# A minibinder against the GspE N-terminal domain

The chemical problem at this site was to cover aromatic and aliphatic side chains, spread over helices, strands and loops, while satisfying the polar and charged groups among them. The target was a bacterial type II secretion system protein GspE N-terminal domain-containing protein, and the binder was a three-helix minibinder of 67 residues.

Target sequence: MNTPSRKQFMELVACFKLATEATREALAAEYDQRTQADVAARRPLTPMLAFCMERAGTPARAEAVFNHVLKTSRISYWPLPEVAARLRGNQELKAICFEHFIAPIKATESLLVLCGCNQYDAEGPTAIWQKLAGSKPPFPIVVLSEPERIRKALAQFA

Starting binder: RRRRFRRRRSAGMTEKEERLFLIYQWITTLALALLYGDKKGMTEEQRAEIMRFIREAIKEYREVENE

Computed backbone of the complex, before any changes:
């Protein structure tokens, strides 16, 4: 778990009391084990927001976790993420998008719109941007959606 | 009822209302990019393309609204 993603994780754990101060590292280790299982199964890596929503225990608390992230972020909500059609066959891009749980929903010469659920993850958007940048790199925009909507979009990769 | 307009599509919206909401969300996203673009190193070429997308989105909004 990288440092920016760890910051988001610890913020959610504290805010929603998902662990005590003594057990936070054990919960982080559980998350790392989940992402290792995702790699082995060739699934998109579970984002920590989805993991925290699971650990919230009820649907109402899970929604509260998501709404907290949405309210505290400075990025727009995007209700219907879909991977841009021309990118769906790009296997190298797919691997990066699966690793970081990000759906590239629009890509032009000047604009790249990425839908994710971790406002502190700069590595994912940067890696996608570098993979797609040509001689004129596009301006990147990050938008936010629920993990389940992003997972559905990521299934659109061939 | 107030809710698609609360960042999520409300149950019971028509297809037309859903399309208008999506266009509105797109315009809002682009406007926020412009607001923070100077701090993120947005070039004049990038700014111009985002402005073009906004103009196109406004045109689409009007067309859908009049259907």
């Amino acid at each position: 778990m990288n440092t920016p993603s760890r910051k988001q994780f610890m913020e959610l754990v504290a805010c929603f009391k998902l662990a005590t101060e003594a057990t936070r590292e054990a919960l982080a280790a559980e998350y790392d084990q989940r992402t290792q299982a995702d790699v082995a199964a060739r699934r998109p890596l579970t984002p920590m927001l989805a993991f925290c929503m699971e650990r919230a225990g009820t649907p109402a608390r899970a929604e509260a976790v998501f709404n907290h992230v949405l309210k505290t972020s400075r990025i727009s909500y995007w209700p219907l993420p879909e991977v841009a059609a021309r990118l769906r066959g790009n296997q190298e891009l797919k691997a990066i998008c699966f690793e970081h749980f990000i759906a590239p929903i629009k890509a032009t010469e000047s604009l790249l719109v990425l839908c994710g659920c971790n406002q502190y993850d700069a590595e994912g958007p940067t890696a996608i941007w570098q993979k797609l940048a040509g001689s004129k790199p596009p301006f990147p925009i990050v938008v936010l959606s629920e993990p389940e909507r992003i997972r559905k979009a990521l299934a659109q990769f061939a | 009822r107030r809710r698609r307009f609360r960042r999520r599509r409300s149950a019971g919206m028509t297809e037309k209302e859903e399309r208008l909401f999506l266009i509105y969300q797109w315009i809002t996203t682009l406007a926020l990019a412009l607001l923070y673009g100077d701090k993120k190193g947005m070039t004049e070429e990038q700014r111009a393309e985002i402005m073009r997308f906004i103009r196109e989105a406004i045109k689409e909004y009007r067309e859908v609204e009049n259907e």

Structures and binding outcomes alike were predictions, with no experimental measurements behind them. Each trial made substitutions in the template, meaning the best binder so far, and was compared with it.

## The target's central loop and its surroundings

Trial 1 combined R7->Q, L22->V, A33->V and E45->L. Binder L22 had rested on target P79 and L80, A33 on target I141, and E45 had paired with target K136, while R7 had no steady partner. Predicted engagement of the target waned, and the starting design remained the template. No reliable pose emerged, so the removal of the salt bridge was only one possible cause.

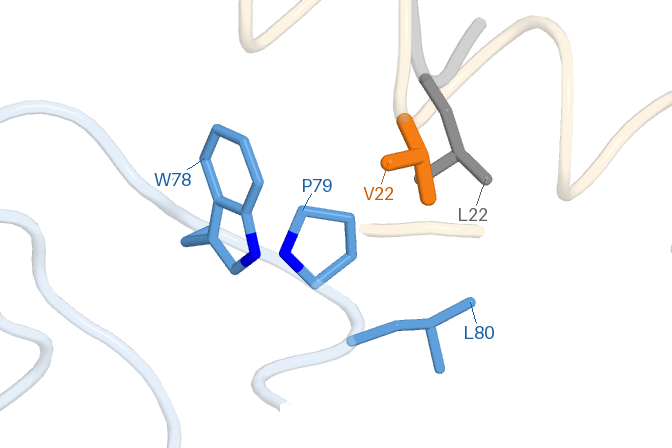
L22->V beside target W78, P79 and L80, with the old side chain in gray, the new one in orange and target residues in blue. Here and below, any dashes link polar atoms that lie close in one sampled model; the description keeps to bonds found in a majority of the models.

Trial 2 made R8->F and R9->Q in helix 1 and A11->G in the following loop, all at positions without steady target contact. The computed binding verdict was a large improvement, and this became the template. F8 lay against target Y77, P79, L80 and R149, Q9 hydrogen-bonded to target N67, and G11 stayed free. Binder F5 and F21 also reached target Y77. Helix 1 had probably become a second gripping surface, though no single substitution could be credited.

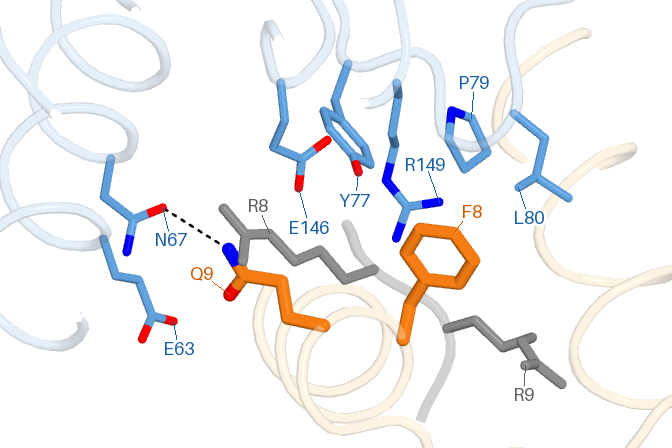
R8->F and R9->Q with target N67, Y77, P79, L80 and R149.

Trial 3 introduced L22->I, E49->A and F53->L. Binder L22 had covered target P79 and L80, E49 target S110, and F53 target T108 and L111. The variant behaved in the model as a compromised binder and was dropped. Each new side chain merely grazed the target, and helix 1 lost contacts too, suggesting that packing had loosened across the interface.

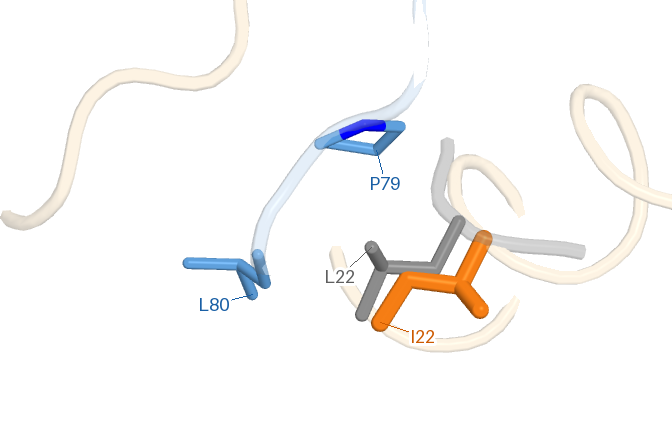
L22->I beside target P79 and L80.

Trial 4 brought F5->T, F21->I and K40->I. Binder F5 had touched target L70 and Y77, F21 target Y77 and P79, and K40 target F139. Against the target, these made for a far worse predicted binder. It could not be placed with confidence, although removing both rings from around target Y77 was a plausible cost.

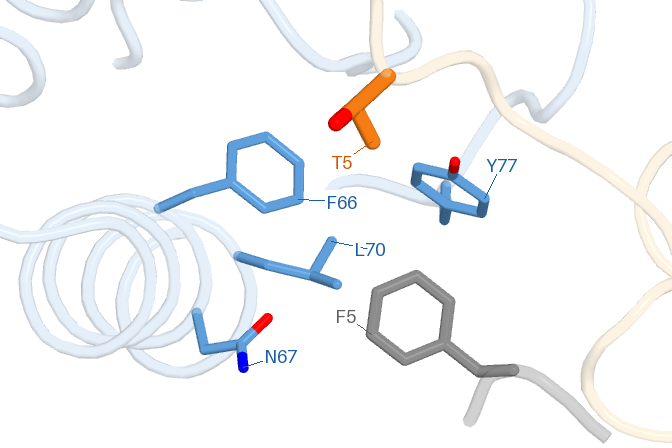
F5->T, with the variant laid onto the template's pose, near target F66, N67, L70 and Y77.

## Helix 2 across the loop and strands

Trial 5 combined F5->V, F21->M, W26->E and T29->L. Binder F5 and F21 had shared target Y77, W26 had nestled among target W78, K106, L111 and V113, and T29 had hydrogen-bonded to target S76 and touched V143. The model said the set greatly weakened the interface, and it offered no dependable pose. My main suspect was the exchange of a broad indole for a carboxylate on a largely nonpolar patch, but that substitution was never tested alone.

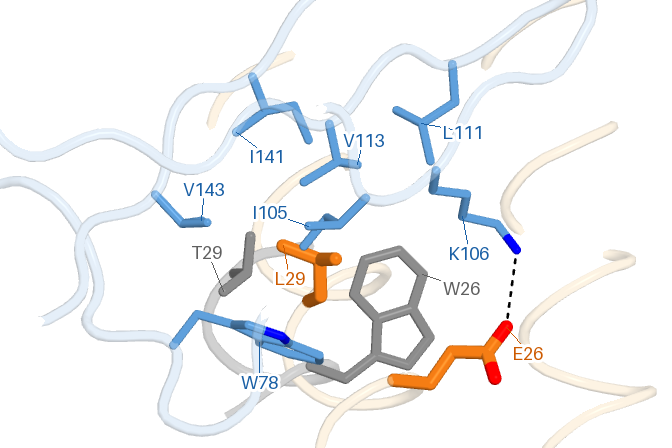
T29->L and W26->E with target W78, K106, L111, V113 and V143.

Trial 6 made F8->L, Q25->V and A33->F. Binder F8 had met target Y77, P79, L80 and R149, Q25 had hydrogen-bonded to the backbone of target Y77, and A33 had touched target I141. Carrying these, the binder was severely impaired in predicted binding relative to the template. The pose moved: V25 met target W78 and P79 and F33 met target F139 and I141, but L8 held nothing steadily. The new packing apparently could not replace the ring at position 8 and a hydrogen bond that valine's side chain cannot make.

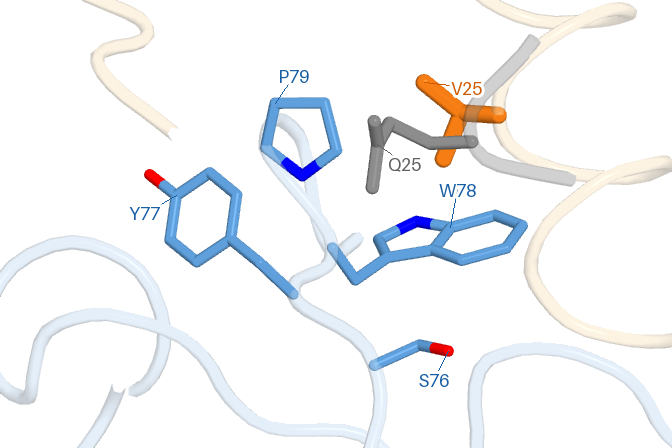
Q25->V beside target S76, Y77, W78 and P79.

Trial 7 tested T29->I alone, removing the hydroxyl bonded to target S76 from a residue that also touched target V143. Predicted engagement intensified, and I29 entered the template. It lay against target S76, W78 and V143, while binder L22 and Q25 also gained contact with target W78. Isoleucine kept threonine's branched shape and added nonpolar surface, which probably outweighed the lost hydrogen bond.

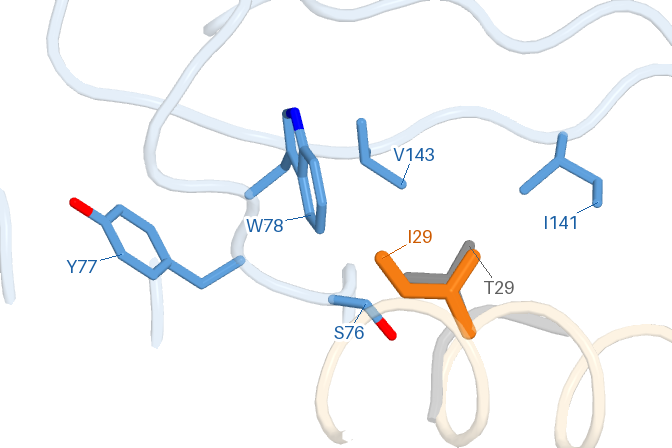
T29->I among target S76, W78, I141 and V143.

Trial 8 introduced I29->N, A33->Y and K40->E. Binder I29 had spanned target S76, W78 and V143, with A33 on target I141 and K40 on target F139. The computed verdict was much worse binding. In a shifted pose, N29 hydrogen-bonded to target S76, Y33 bonded to the backbone of target V142, and E40 stayed on target F139. The polar bonds seemed a poor trade for isoleucine's packing, and the bulk at position 33 may have displaced the helix.

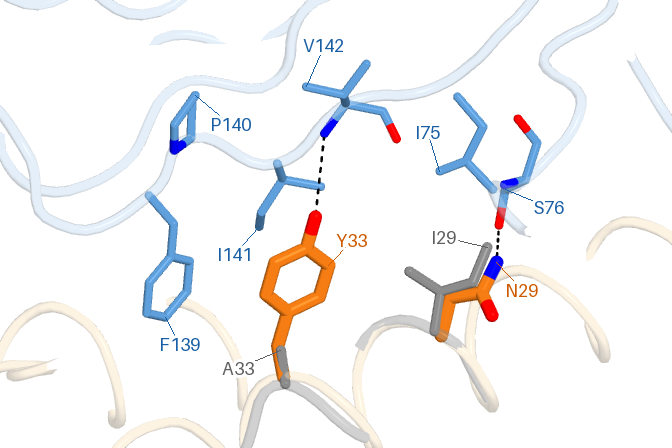
I29->N and A33->Y, with the old binder laid onto the new pose, near target S76, F139, I141 and V142.

Trial 9 combined L22->E, L32->I, G37->L and E45->R. Binder L22 had covered target W78, P79 and L80, L32 and G37 had brushed target S76 and F139 respectively, and E45 had paired with target K136. The variant behaved as a badly compromised binder in the prediction. E22 hydrogen-bonded to target W78, L37 reached target F139 and R45 paired with target E109, while I32 had no steady partner. The pose shifted, however, and binder F8, W26 and I29 each lost contacts, perhaps in accommodating a charge against the nonpolar loop.

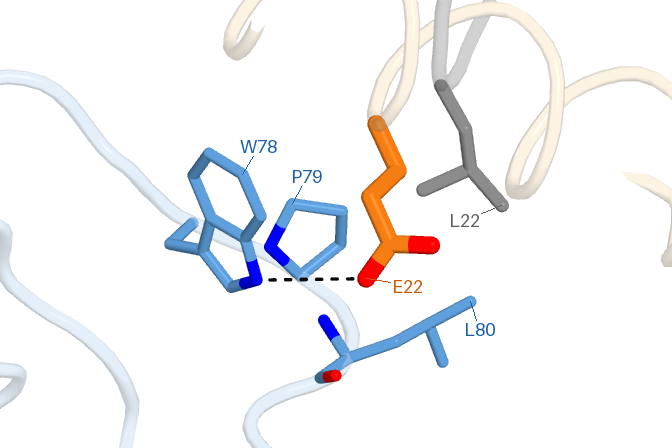
L22->E beside target W78, P79 and L80.

## Helix 3 and the adjoining loop

Trial 10 made K40->M, E45->W and Q46->Y. Binder K40 and Q46 had both leaned on target F139, Q46 had also hydrogen-bonded to the backbone of target P137, and E45 had bridged to target K136. These made for a far worse binder in the model, with no trustworthy pose. Large rings presumably could not reproduce the specific polar links at this edge.

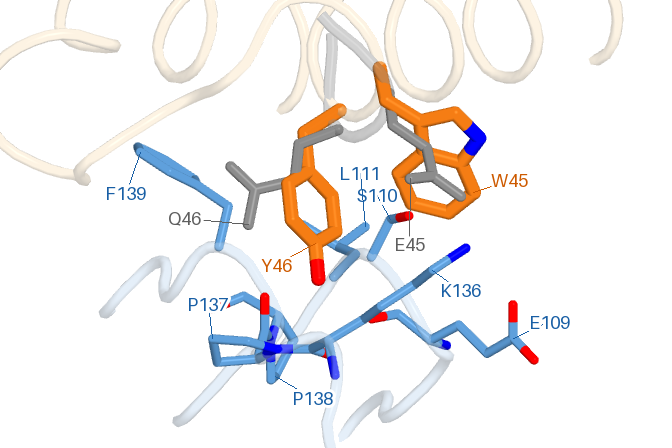
Q46->Y and E45->W, with the variant laid onto the template's pose, near target E109, S110, K136, P137 and F139.

Trial 11 brought R7->V, L22->N, M42->V and F53->Q. Binder R7 had by now engaged target Y77 and E146, L22 sat on the target's central loop, M42 on target F139, and F53 on target K106, T108 and L111. The model indicated a greatly weakened interface. As the pose shifted, V7 and V42 lost steady contact and Q53 kept only target T108. N22 added a hydrogen bond to the backbone of target L80, apparently too little to offset such scattered losses.

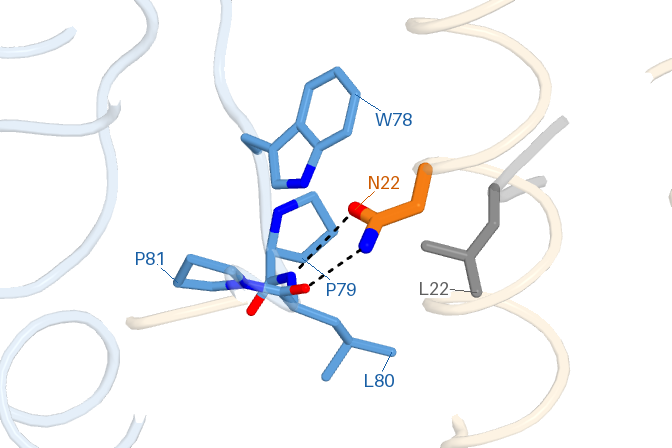
L22->N beside target W78, P79, L80 and P81.

## Helix 1 and the flanks of the interface

Trial 12 introduced R2->M, F5->I and T28->E, at positions that had no steady target contact in this template. Carrying them, the binder was improved in predicted binding and became the new template. M2 settled on target N67 and L70, I5 on target L70 and Y77, and E28 only skimmed target S76. Binder Q9 also gained hydrogen bonds to target N67 and E146, so better seating of helix 1 was the likely reason.

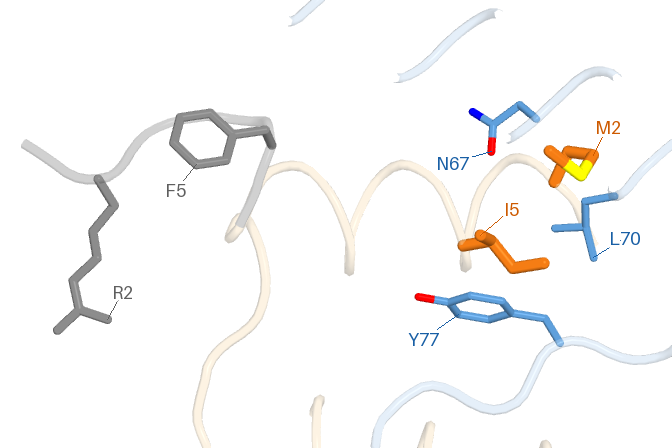
F5->I and R2->M, with the old binder laid onto the new pose, near target N67, L70 and Y77.

Trial 13 combined S10->R, G12->E, L22->P and E49->A. Binder S10 and G12 had lacked steady partners, L22 had covered target W78, P79 and L80, and E49 had hydrogen-bonded to target S110. Modelled engagement intensified, and all four were carried forward. R10 formed a salt bridge with target E63, P22 kept leucine's partners, E12 stayed free, and A49 scarcely reached target S110. The new charge pair probably helped. Proline often disrupts helices, but here its nonpolar ring seemed to be accommodated.

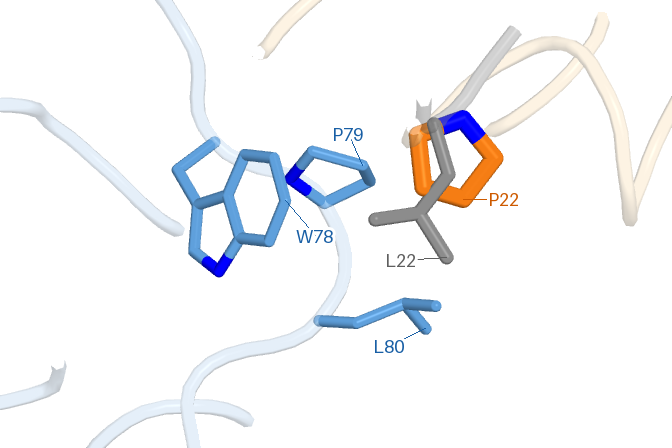
L22->P beside target W78, P79 and L80.

Trial 14 made R6->S, F8->V, A49->H and F53->Y. Binder R6 and A49 had grazed target N67 and S110 respectively, F8 had lain on target Y77, P79 and R149, and F53 on target K106 and L111. The verdict was that predicted binding worsened greatly. H49 and Y53 hydrogen-bonded to target S110 and T108 respectively, but the pose shifted and binder S6, V8 and M2 came away. As in trial 6, a smaller aliphatic residue at position 8 seemed unable to anchor helix 1.

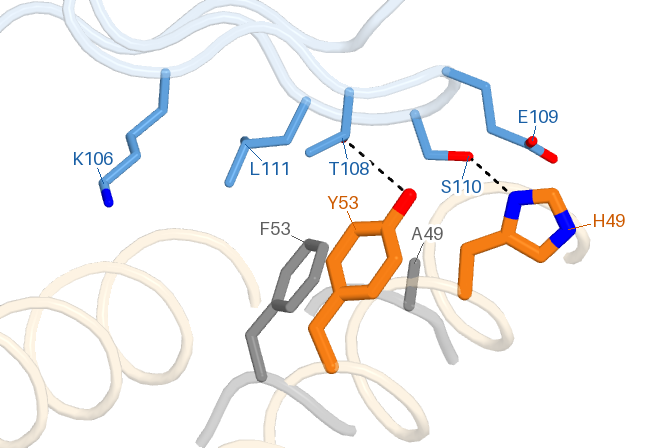
F53->Y and A49->H with target K106, T108, E109, S110 and L111.

Trial 15 tested R10->I alone, replacing the arginine paired with target E63. The variant behaved as a poorer binder in the model. I10 only brushed target Y77, and although binder R7 took over the bridge to target E63, binder M2 and I5 lost contacts. This suggested that a salt bridge made from position 10 helped hold helix 1 in place.

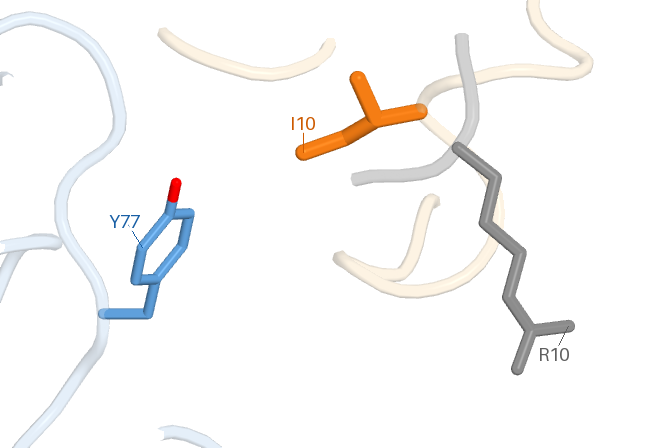
R10->I, with the old binder laid onto the new pose, near target Y77.

Trial 16 combined R10->F, E28->P and F53->K. Binder R10 had paired with target E63, E28 had skimmed target S76, and F53 had covered target K106 and L111. Together they made for a far worse predicted binder. Without a credible pose, the lost salt bridge, a proline in the middle of helix 2 and a lysine near target K106 all remained possible causes.

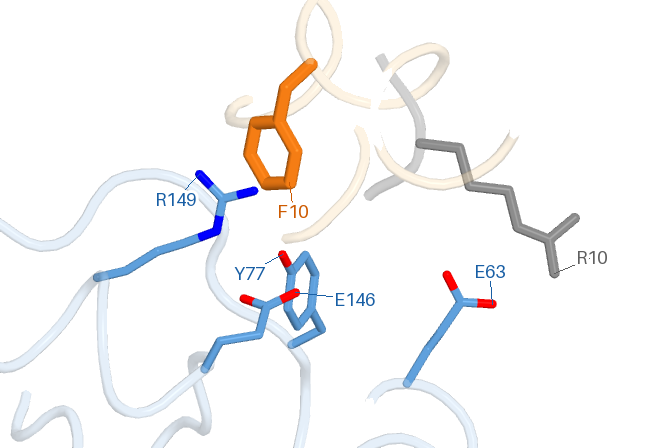
R10->F, with the variant laid onto the template's pose, near target E63, Y77, E146 and R149.

## The whole interface

The best design came from trial 13 and accumulated the substitutions of trials 2, 7, 12 and 13. It had a confidently modelled interface and was predicted to bind far better than the start.

Final binder: RMRRIRRFQRGEMTEKEERLFPIYQWIEILALALLYGDKKGMTEEQRAAIMRFIREAIKEYREVENE

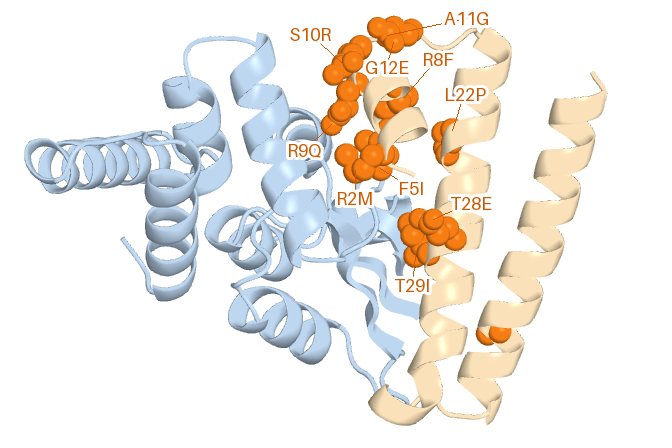
The final complex, with the target in pale blue, the binder in pale orange and side chains that differ from the start as orange spheres.

The predictions favored a nonpolar grip around the target's central loop, from Y77 to L80, and its neighboring strands. The binder supplied this with aromatic F8, F21, W26 and F53, a nonpolar proline or leucine at 22, and isoleucine at 29. Binder M2 and I5 extended the grip to target L70, while K40 and M42 covered target F139.

They also favored polar side chains with defined partners: binder Q25 and Q46 on the target backbone, Q9 on target N67 and E146, R10 on target E63, and E45 on target K136. Only the preferences for I29 and R10 were isolated by single substitutions, so the rest were inferences from grouped changes and contacts. On that evidence, the things to avoid were shrinking the aromatic anchors, putting polar or charged residues at 22, 26, 29 or 53, and placing large rings at 33, 45 or 46. New hydrogen bonds did not rescue predicted binding when the central packing was disturbed.